Interviewer: A lone histidine sits on a helix at this site, with acidic and hydrophobic residues around it. The target is a recombinase family protein from Brevibacillus, possibly just one domain: MKMIGVYSRTATKDEEAIKLQKEKCLMLIEKGRKVIFFTDNGVSGLENDRDGIAAMFEVARHNALERVIAVEPSRFSRDTNELSRIESDLRKYGVIIQYADTSTSDTVLLH

The starting binder is a nanobody, numbered sequentially along its chain: DVQLVESGGGLVQPGGSLRLSCAASESIVSKYSMAWYRQGPGEQRELVAVIFDDDKLYYADSVKGRFTISRDNAKNMVYLLMSNLRPEDTAVYYCNRLGRNPWGQGTQVTVSS

Predicted complex (target, then binder):
């Protein structure tokens, strides 16, 4: 059974900010679904080697993720090129991308 | 350079148990998410279990409920407790930092009657 991923990131260590991101993302998840959290607490959005991102892709590559939710795109990366690569790679693994601040799946990225 | 040394494998009957150990030469176990992978004959390496840097856990469906990943940060060790083993669990088992180089030699687990 595929899980729903929640990705959270802050540039400086901030447990409360991570908690709030998770809570926003959890509001989009149906009751009874299995959730897995990927977290980069205190990691710059310009950092290329992030443990939470790596874990997300390992789980996605093994066909275990239905979708991944973040509050907004810059959580994945503040580098536009890296953000596009992350989103493209997730879609290639069949993972739906959803952003809590826009309240829509996969549609924000096409304008 | 980081070295990863897996141990604890062996020959076991179906339904049996083993505990695998992974020693890291540097203090990486407390800092990073660590994983166990396995590779059967002629197969690609597959992800088995993850212990995330915040201690949350992931298990592949094929091992869920039978395998337990854990770590000892003070000893820089990662463990995989395997119970109710099946012939399908036969593989070389590796610990690793989420698919990154370097890889250890692995430890062979063989489940056969």

What kind of evidence do we have?

Designer: Every structure is a computer model, and every effect on binding is predicted from those models, not measured.

Interviewer: What do S33R and L98P together do to the interaction?

Designer: They are predicted to loosen it, so the starting design stays. The changes lie in the binder's CDR1 and CDR3 loops. Neither design settles into a reliable position on the target, so contacts cannot explain the difference.

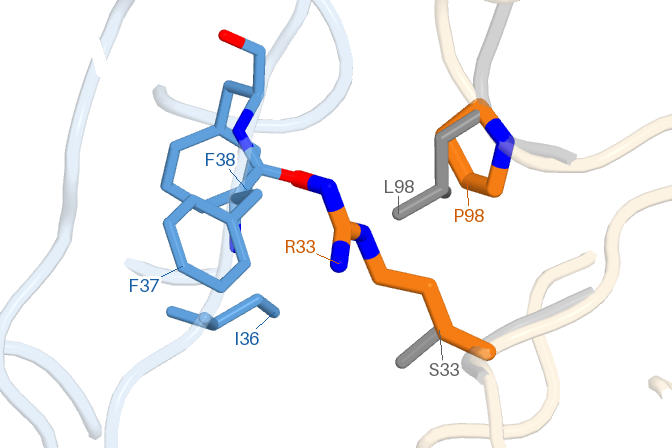
S33R and L98P near target Ile36, Phe37 and Phe38, with old side chains gray, new ones orange and target residues blue. The close-ups each come from a single predicted structure, whose polar contacts are dashed; the discussion ignores those that don't recur across predictions.

Interviewer: Does S33N alone leave binding unchanged?

Designer: No, predicted binding rises sharply, and this becomes the best design so far. The nanobody now has a defined placement. Its Asn33 only grazes Ala55 on a target helix, too little to explain so large a gain.

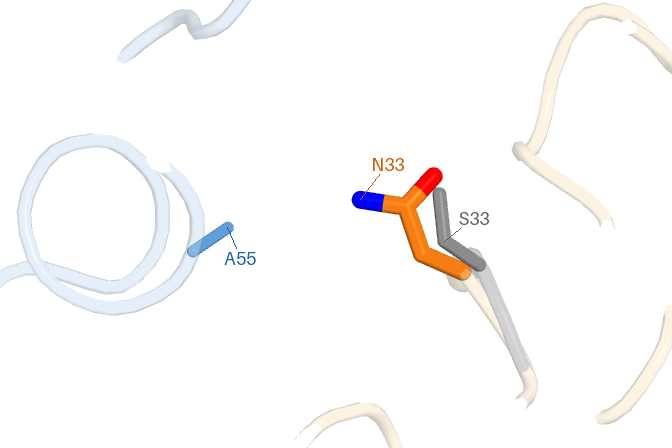
S33N beside target Ala55.

Interviewer: Would F52I with Y58N be a gain or a loss?

Designer: A large predicted loss. In the binder's CDR2, Phe52 rests against target Met3, Ile36 and Val59, and Tyr58 against Met3 and Ala64. The variant has no dependable placement. Smaller side chains may cover this hydrophobic patch poorly, though either change could be responsible.

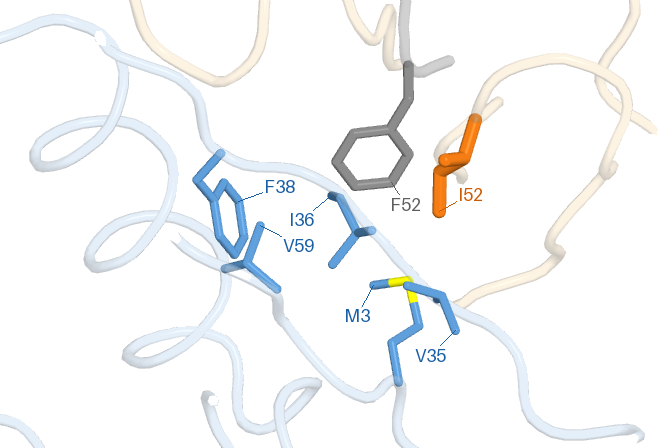
F52I among target Met3, Ile36 and Val59.

Interviewer: Does a variant with R97L and R100Q gain or lose affinity?

Designer: It loses a great deal of predicted affinity. In CDR3, the binder's Arg97 forms a salt bridge with target Asp51, while Arg100 bridges to Asp49 and Asp51 and lies against Ala54. Neutral replacements cannot pair with those charges, which probably explains why the docking becomes uncertain.

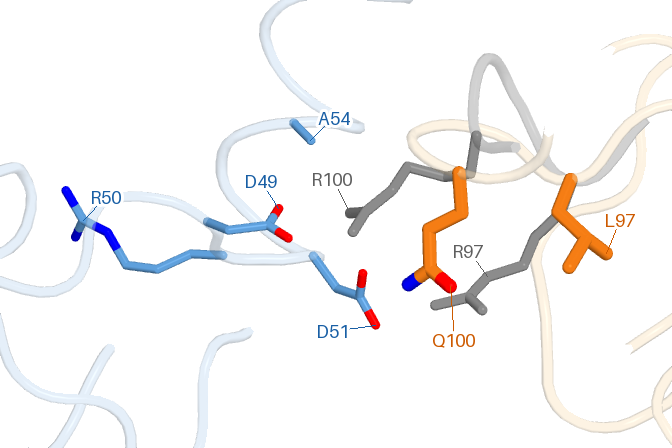
R97L and R100Q near target Asp49, Asp51 and Ala54.

Interviewer: True or false: F52Y with Y58V makes a weaker binder.

Designer: True, much weaker in the prediction, with no clear binding position. Tyrosine brings a hydroxyl to the binder's hydrophobic contact at 52, and valine has less reach toward target Met3 and Ala64. Either might hurt.

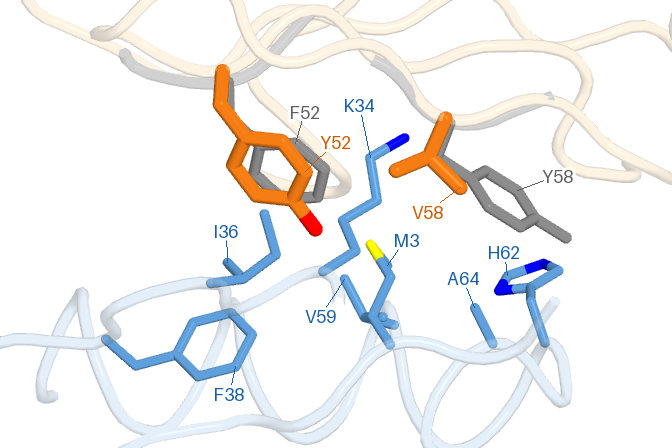
F52Y and Y58V near target Met3, Ile36, Val59 and Ala64.

Interviewer: Would adopting N33L and R97Y improve our hit?

Designer: No, the models predict a major setback and cannot place the variant reliably. The binder gives up both the asparagine that helped earlier and Arg97's charge pairing with target Asp51, so the causes are entangled.

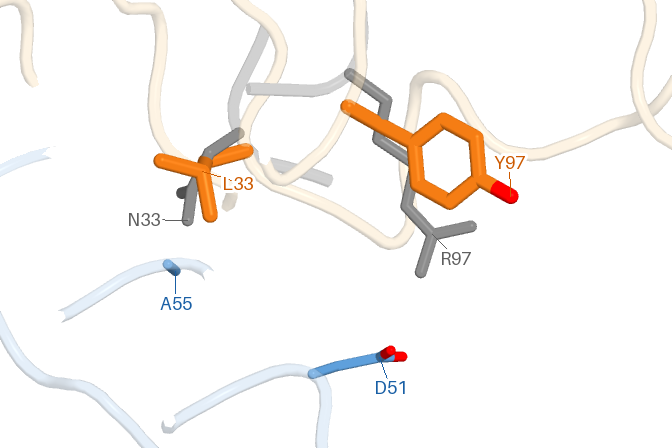
N33L and R97Y near target Asp51 and Ala55.

Interviewer: What do D54N and K56E do to the interaction?

Designer: They are predicted to tighten it greatly, and both join S33N in the best design so far. In CDR2, Asp54 makes no lasting contact, whereas Asn54 hydrogen-bonds to the backbone of target Val35 and leans on Phe37. Lys56 bonds to that same backbone and touches Val35 and Ile36; its replacement, Glu56, lies against target Lys34 and Ile36.

The backbone bond thus passes from one binder residue to another. Unlike aspartate, asparagine can donate a hydrogen bond to the strand, and glutamate may suit a neighboring lysine, although no salt bridge appears. The credit belongs to the pair.

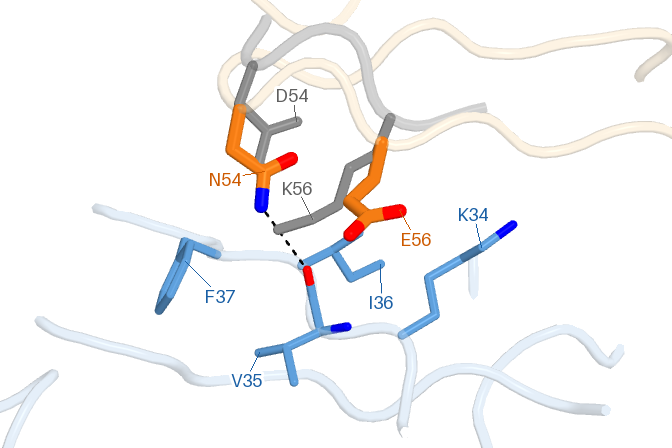
D54N and K56E along target Lys34, Val35, Ile36 and Phe37.

Interviewer: Does binding stay the same with N54L and R100K?

Designer: No, predicted binding falls steeply. The binder's Leu54 loses the hold on target Val35 and Phe37, and Lys100 pairs only with Asp49, perhaps because its amine spans less than arginine's broad tip.

The nanobody also shifts. Its Tyr32 and Asn33 engage target Asp51, but its Phe52 leaves Met3 and Val59, and its Glu56 leaves Lys34. The new contacts apparently do not compensate.

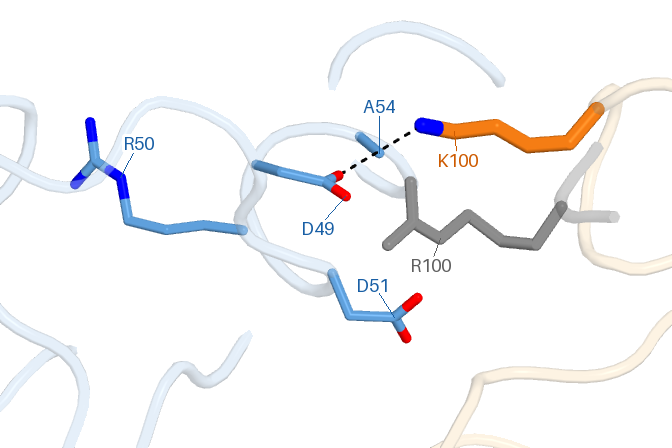
R100K near target Asp49, Asp51 and Ala54.

Interviewer: Is D53V with Y58V a gain or a loss?

Designer: A heavy predicted loss, with the placement in doubt. The binder's Asp53 only brushes target Phe37, while Tyr58 covers Met3 and Ala64. Losing the ring is a plausible cause, but Asp53 could also help shape CDR2.

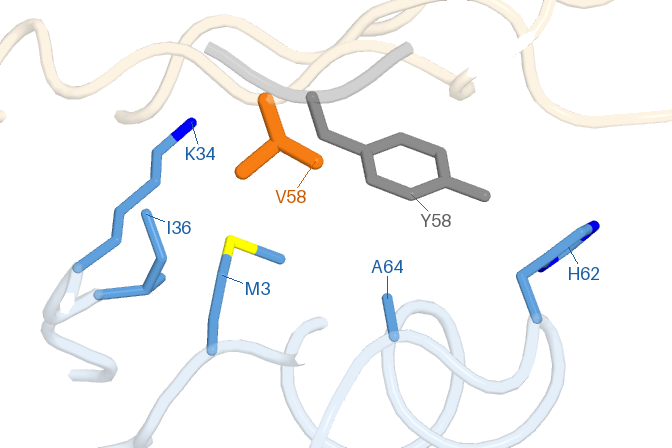
Y58V near target Met3 and Ala64.

Interviewer: Which way does affinity move with F52V and G99R?

Designer: Far down in the prediction, and no stable docking emerges. Valine has less surface than the binder's Phe52 to offer target Met3, Ile36 and Val59. The binder's Gly99 just skims target Glu58; arginine might complement that charge, but could also crowd or stiffen CDR3.

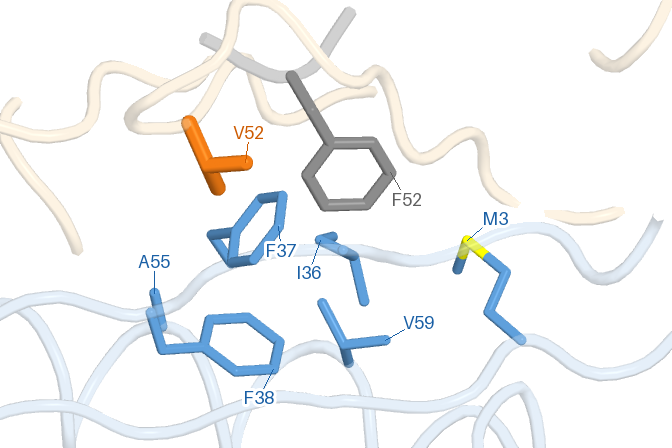
F52V among target Met3, Ile36 and Val59.

Interviewer: True or false: N54Y with R100N weakens binding.

Designer: True, severely, according to the models, which leave its position unresolved. The binder loses the amide that bonds to target Val35 and the charge that pairs with Asp49 and Asp51, probably undermining two anchors at once.

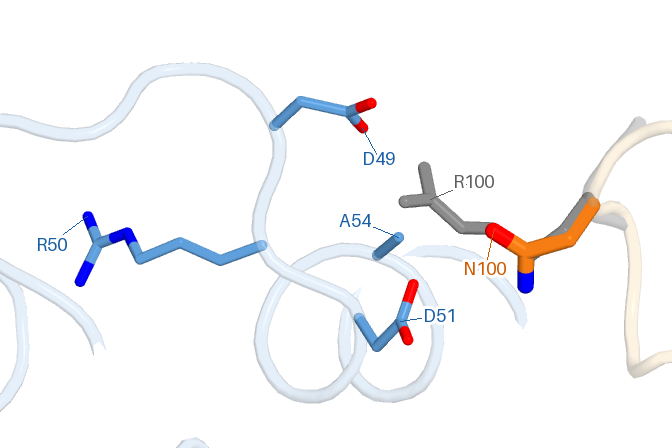
R100N near target Asp49, Asp51 and Ala54.

Interviewer: Would switching to R97Y and L98I be an improvement?

Designer: No, a large predicted setback, without a convincing placement. Tyrosine cannot replace the binder's salt bridge to target Asp51. Leu98, also in CDR3, sits against target Ala55 and Glu58, and isoleucine's earlier branch may fit that helix differently.

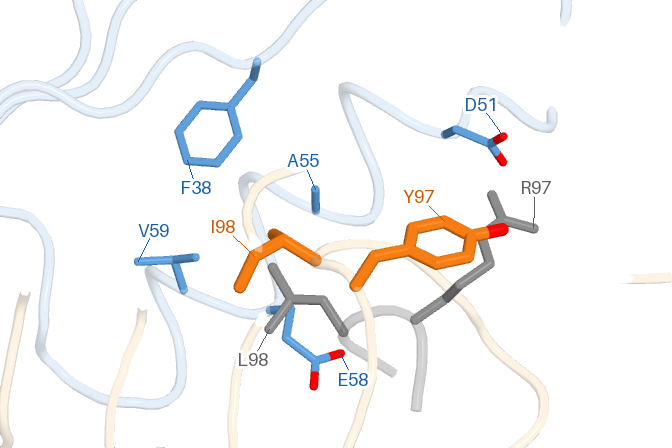
R97Y and L98I near target Asp51, Ala55 and Glu58.

Interviewer: How do Y58D and R100N affect the interaction?

Designer: They are expected to loosen it greatly, and the docking is uncertain. The binder trades a ring for a charge beside nonpolar target Met3 and Ala64, and a charge for an amide beside Asp49 and Asp51. Both look poorly matched.

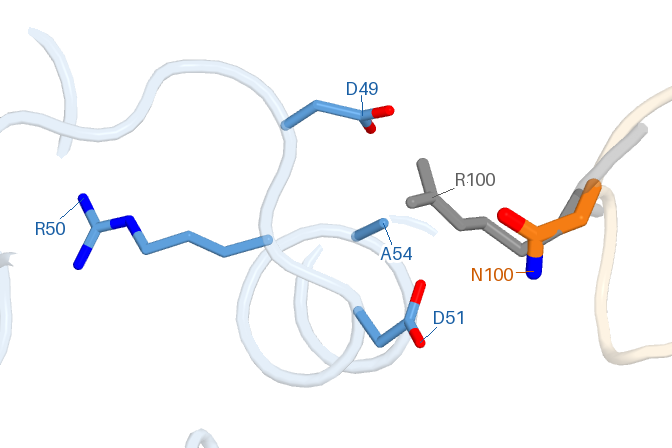
R100N beside target Asp49, Arg50 and Asp51.

Interviewer: Do Y32I and Y58T leave binding unchanged?

Designer: No, computed binding drops a long way. In CDR1, Ile32 loses the faint touch that Tyr32 makes on target Asp51. The binder's Thr58 still meets target Met3 but not Ala64, suggesting that it is too short to span both.

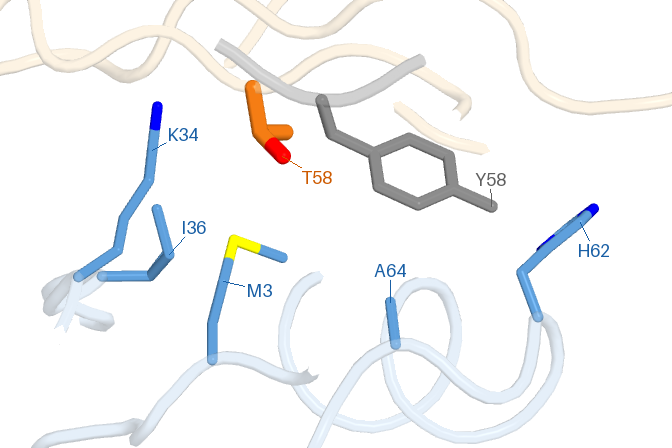
Y58T near target Met3 and Ala64.

Interviewer: Would Y32F alone be a gain or a loss?

Designer: Neither; predicted binding is about the same, and Tyr32 stays. Both rings at this binder position only graze target Asp51, so the hydroxyl seems to add little.

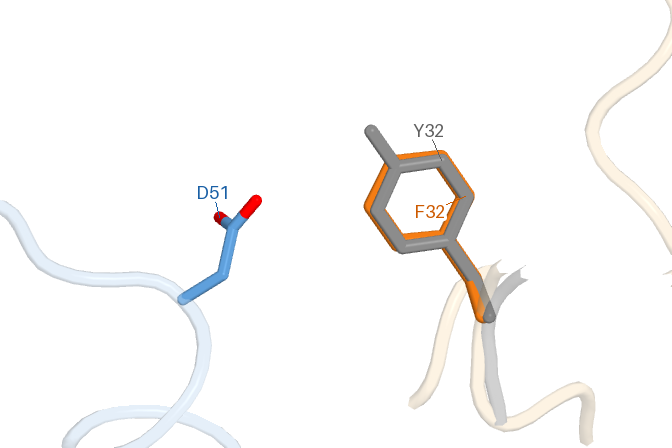
Y32F beside target Asp51.

Interviewer: Does the N54T variant gain or lose affinity?

Designer: It loses predicted affinity. The binder's Thr54 makes no bond to the target's Val35 backbone and scarcely reaches Phe37, while its Glu56 slips off Lys34. This single change suggests that polarity is not enough: asparagine's reach and geometry seem to matter.

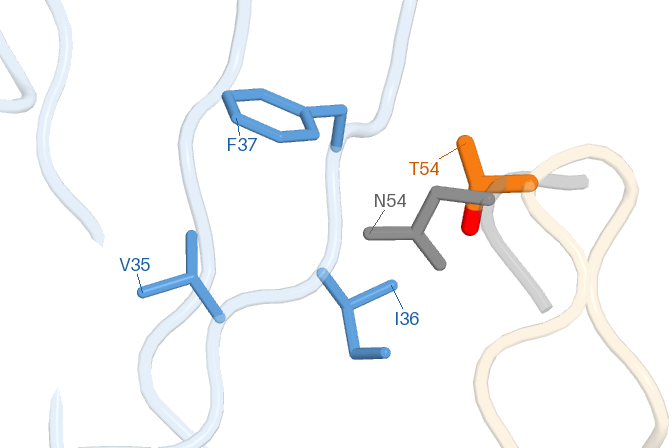
N54T near target Val35, Ile36 and Phe37.

Interviewer: True or false: Y58K makes a weaker binder.

Designer: True, far weaker as modelled, and no longer reliably placed. Here the binder's Tyr58 is the only residue changed. A flexible, charged chain seems a poor substitute for a broad ring over target Met3 and Ala64, in keeping with every other replacement there.

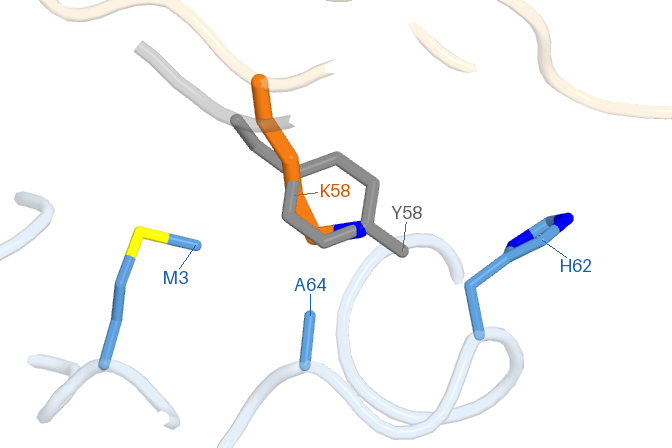
Y58K near target Met3, His62 and Ala64.

Interviewer: Would taking N54E and E56F improve the hit?

Designer: No, it is a large predicted setback with no settled position. The binder's Glu54 lacks the amide for bonding to target Val35, and Phe56 puts a bulky neutral ring where an acid lies against Lys34. Either could disturb the fit along that strand.

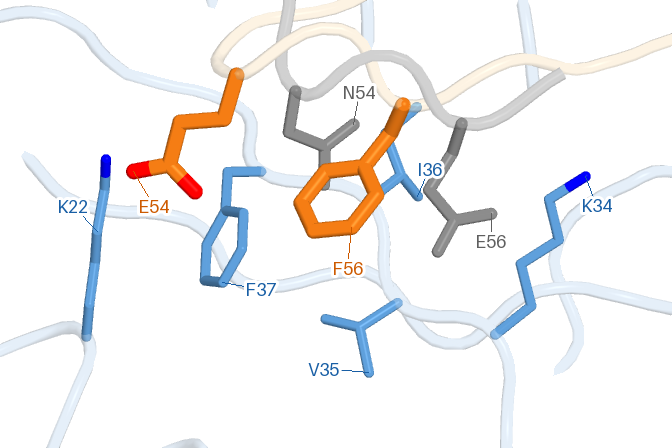
N54E and E56F along target Lys34, Val35, Ile36 and Phe37.

Interviewer: What does N33T do to the interaction?

Designer: It is predicted to loosen it greatly. The binder's Thr33 grazes target Asp51 instead of Ala55, and the whole nanobody moves. Its Phe52 gains target Phe38 but leaves Met3 and Val59, its Leu98 picks up Asp51 and Ala54, and its Asn54 loses the Val35 bond. I infer that Asn33 helps position the loops despite touching so little.

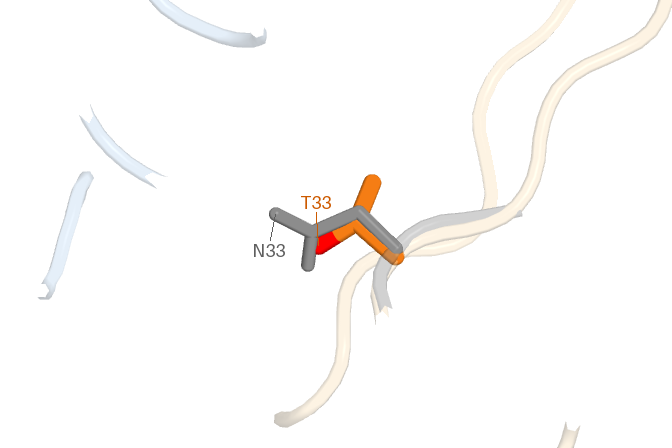
N33T, with no target residue near enough to be drawn.

Interviewer: Which design comes out best overall?

Designer: The one carrying S33N, D54N and K56E, predicted to bind far better than the start and with a confidently modelled interface: DVQLVESGGGLVQPGGSLRLSCAASESIVSKYNMAWYRQGPGEQRELVAVIFDNDELYYADSVKGRFTISRDNAKNMVYLLMSNLRPEDTAVYYCNRLGRNPWGQGTQVTVSS

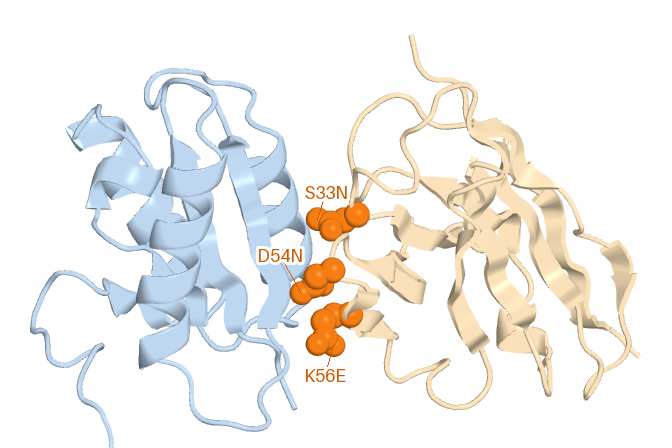
The final complex, with the target pale blue, the binder pale orange and side chains that differ from the start as orange spheres.

Interviewer: What does this target want from a binder?

Designer: The predictions favor rings at binder positions 52 and 58 over the target's Met3 patch, with firmer evidence for Tyr58 than for Phe52. They favor arginines at 97 and 100 facing target Asp51 and Asp49, with Leu98 against the helix, though these are only ever changed in pairs. Along the target's strand, they favor Asn54 bonding to the Val35 backbone and Glu56 beside Lys34. Asn33 appears to support the arrangement, while binder position 32 accepts tyrosine or phenylalanine.

Three untested binder residues complete the modelled interface: framework Tyr37 hydrogen-bonds to target Glu58, framework Leu47 rests on the target's histidine, His62, and the backbone of Leu57 bonds to target Lys34.

The predictions argue against shrinking the binder's rings at 52 and 58, putting a charge at 58, removing the CDR3 arginines, or replacing Asn33 or Asn54, even with another small polar residue such as threonine.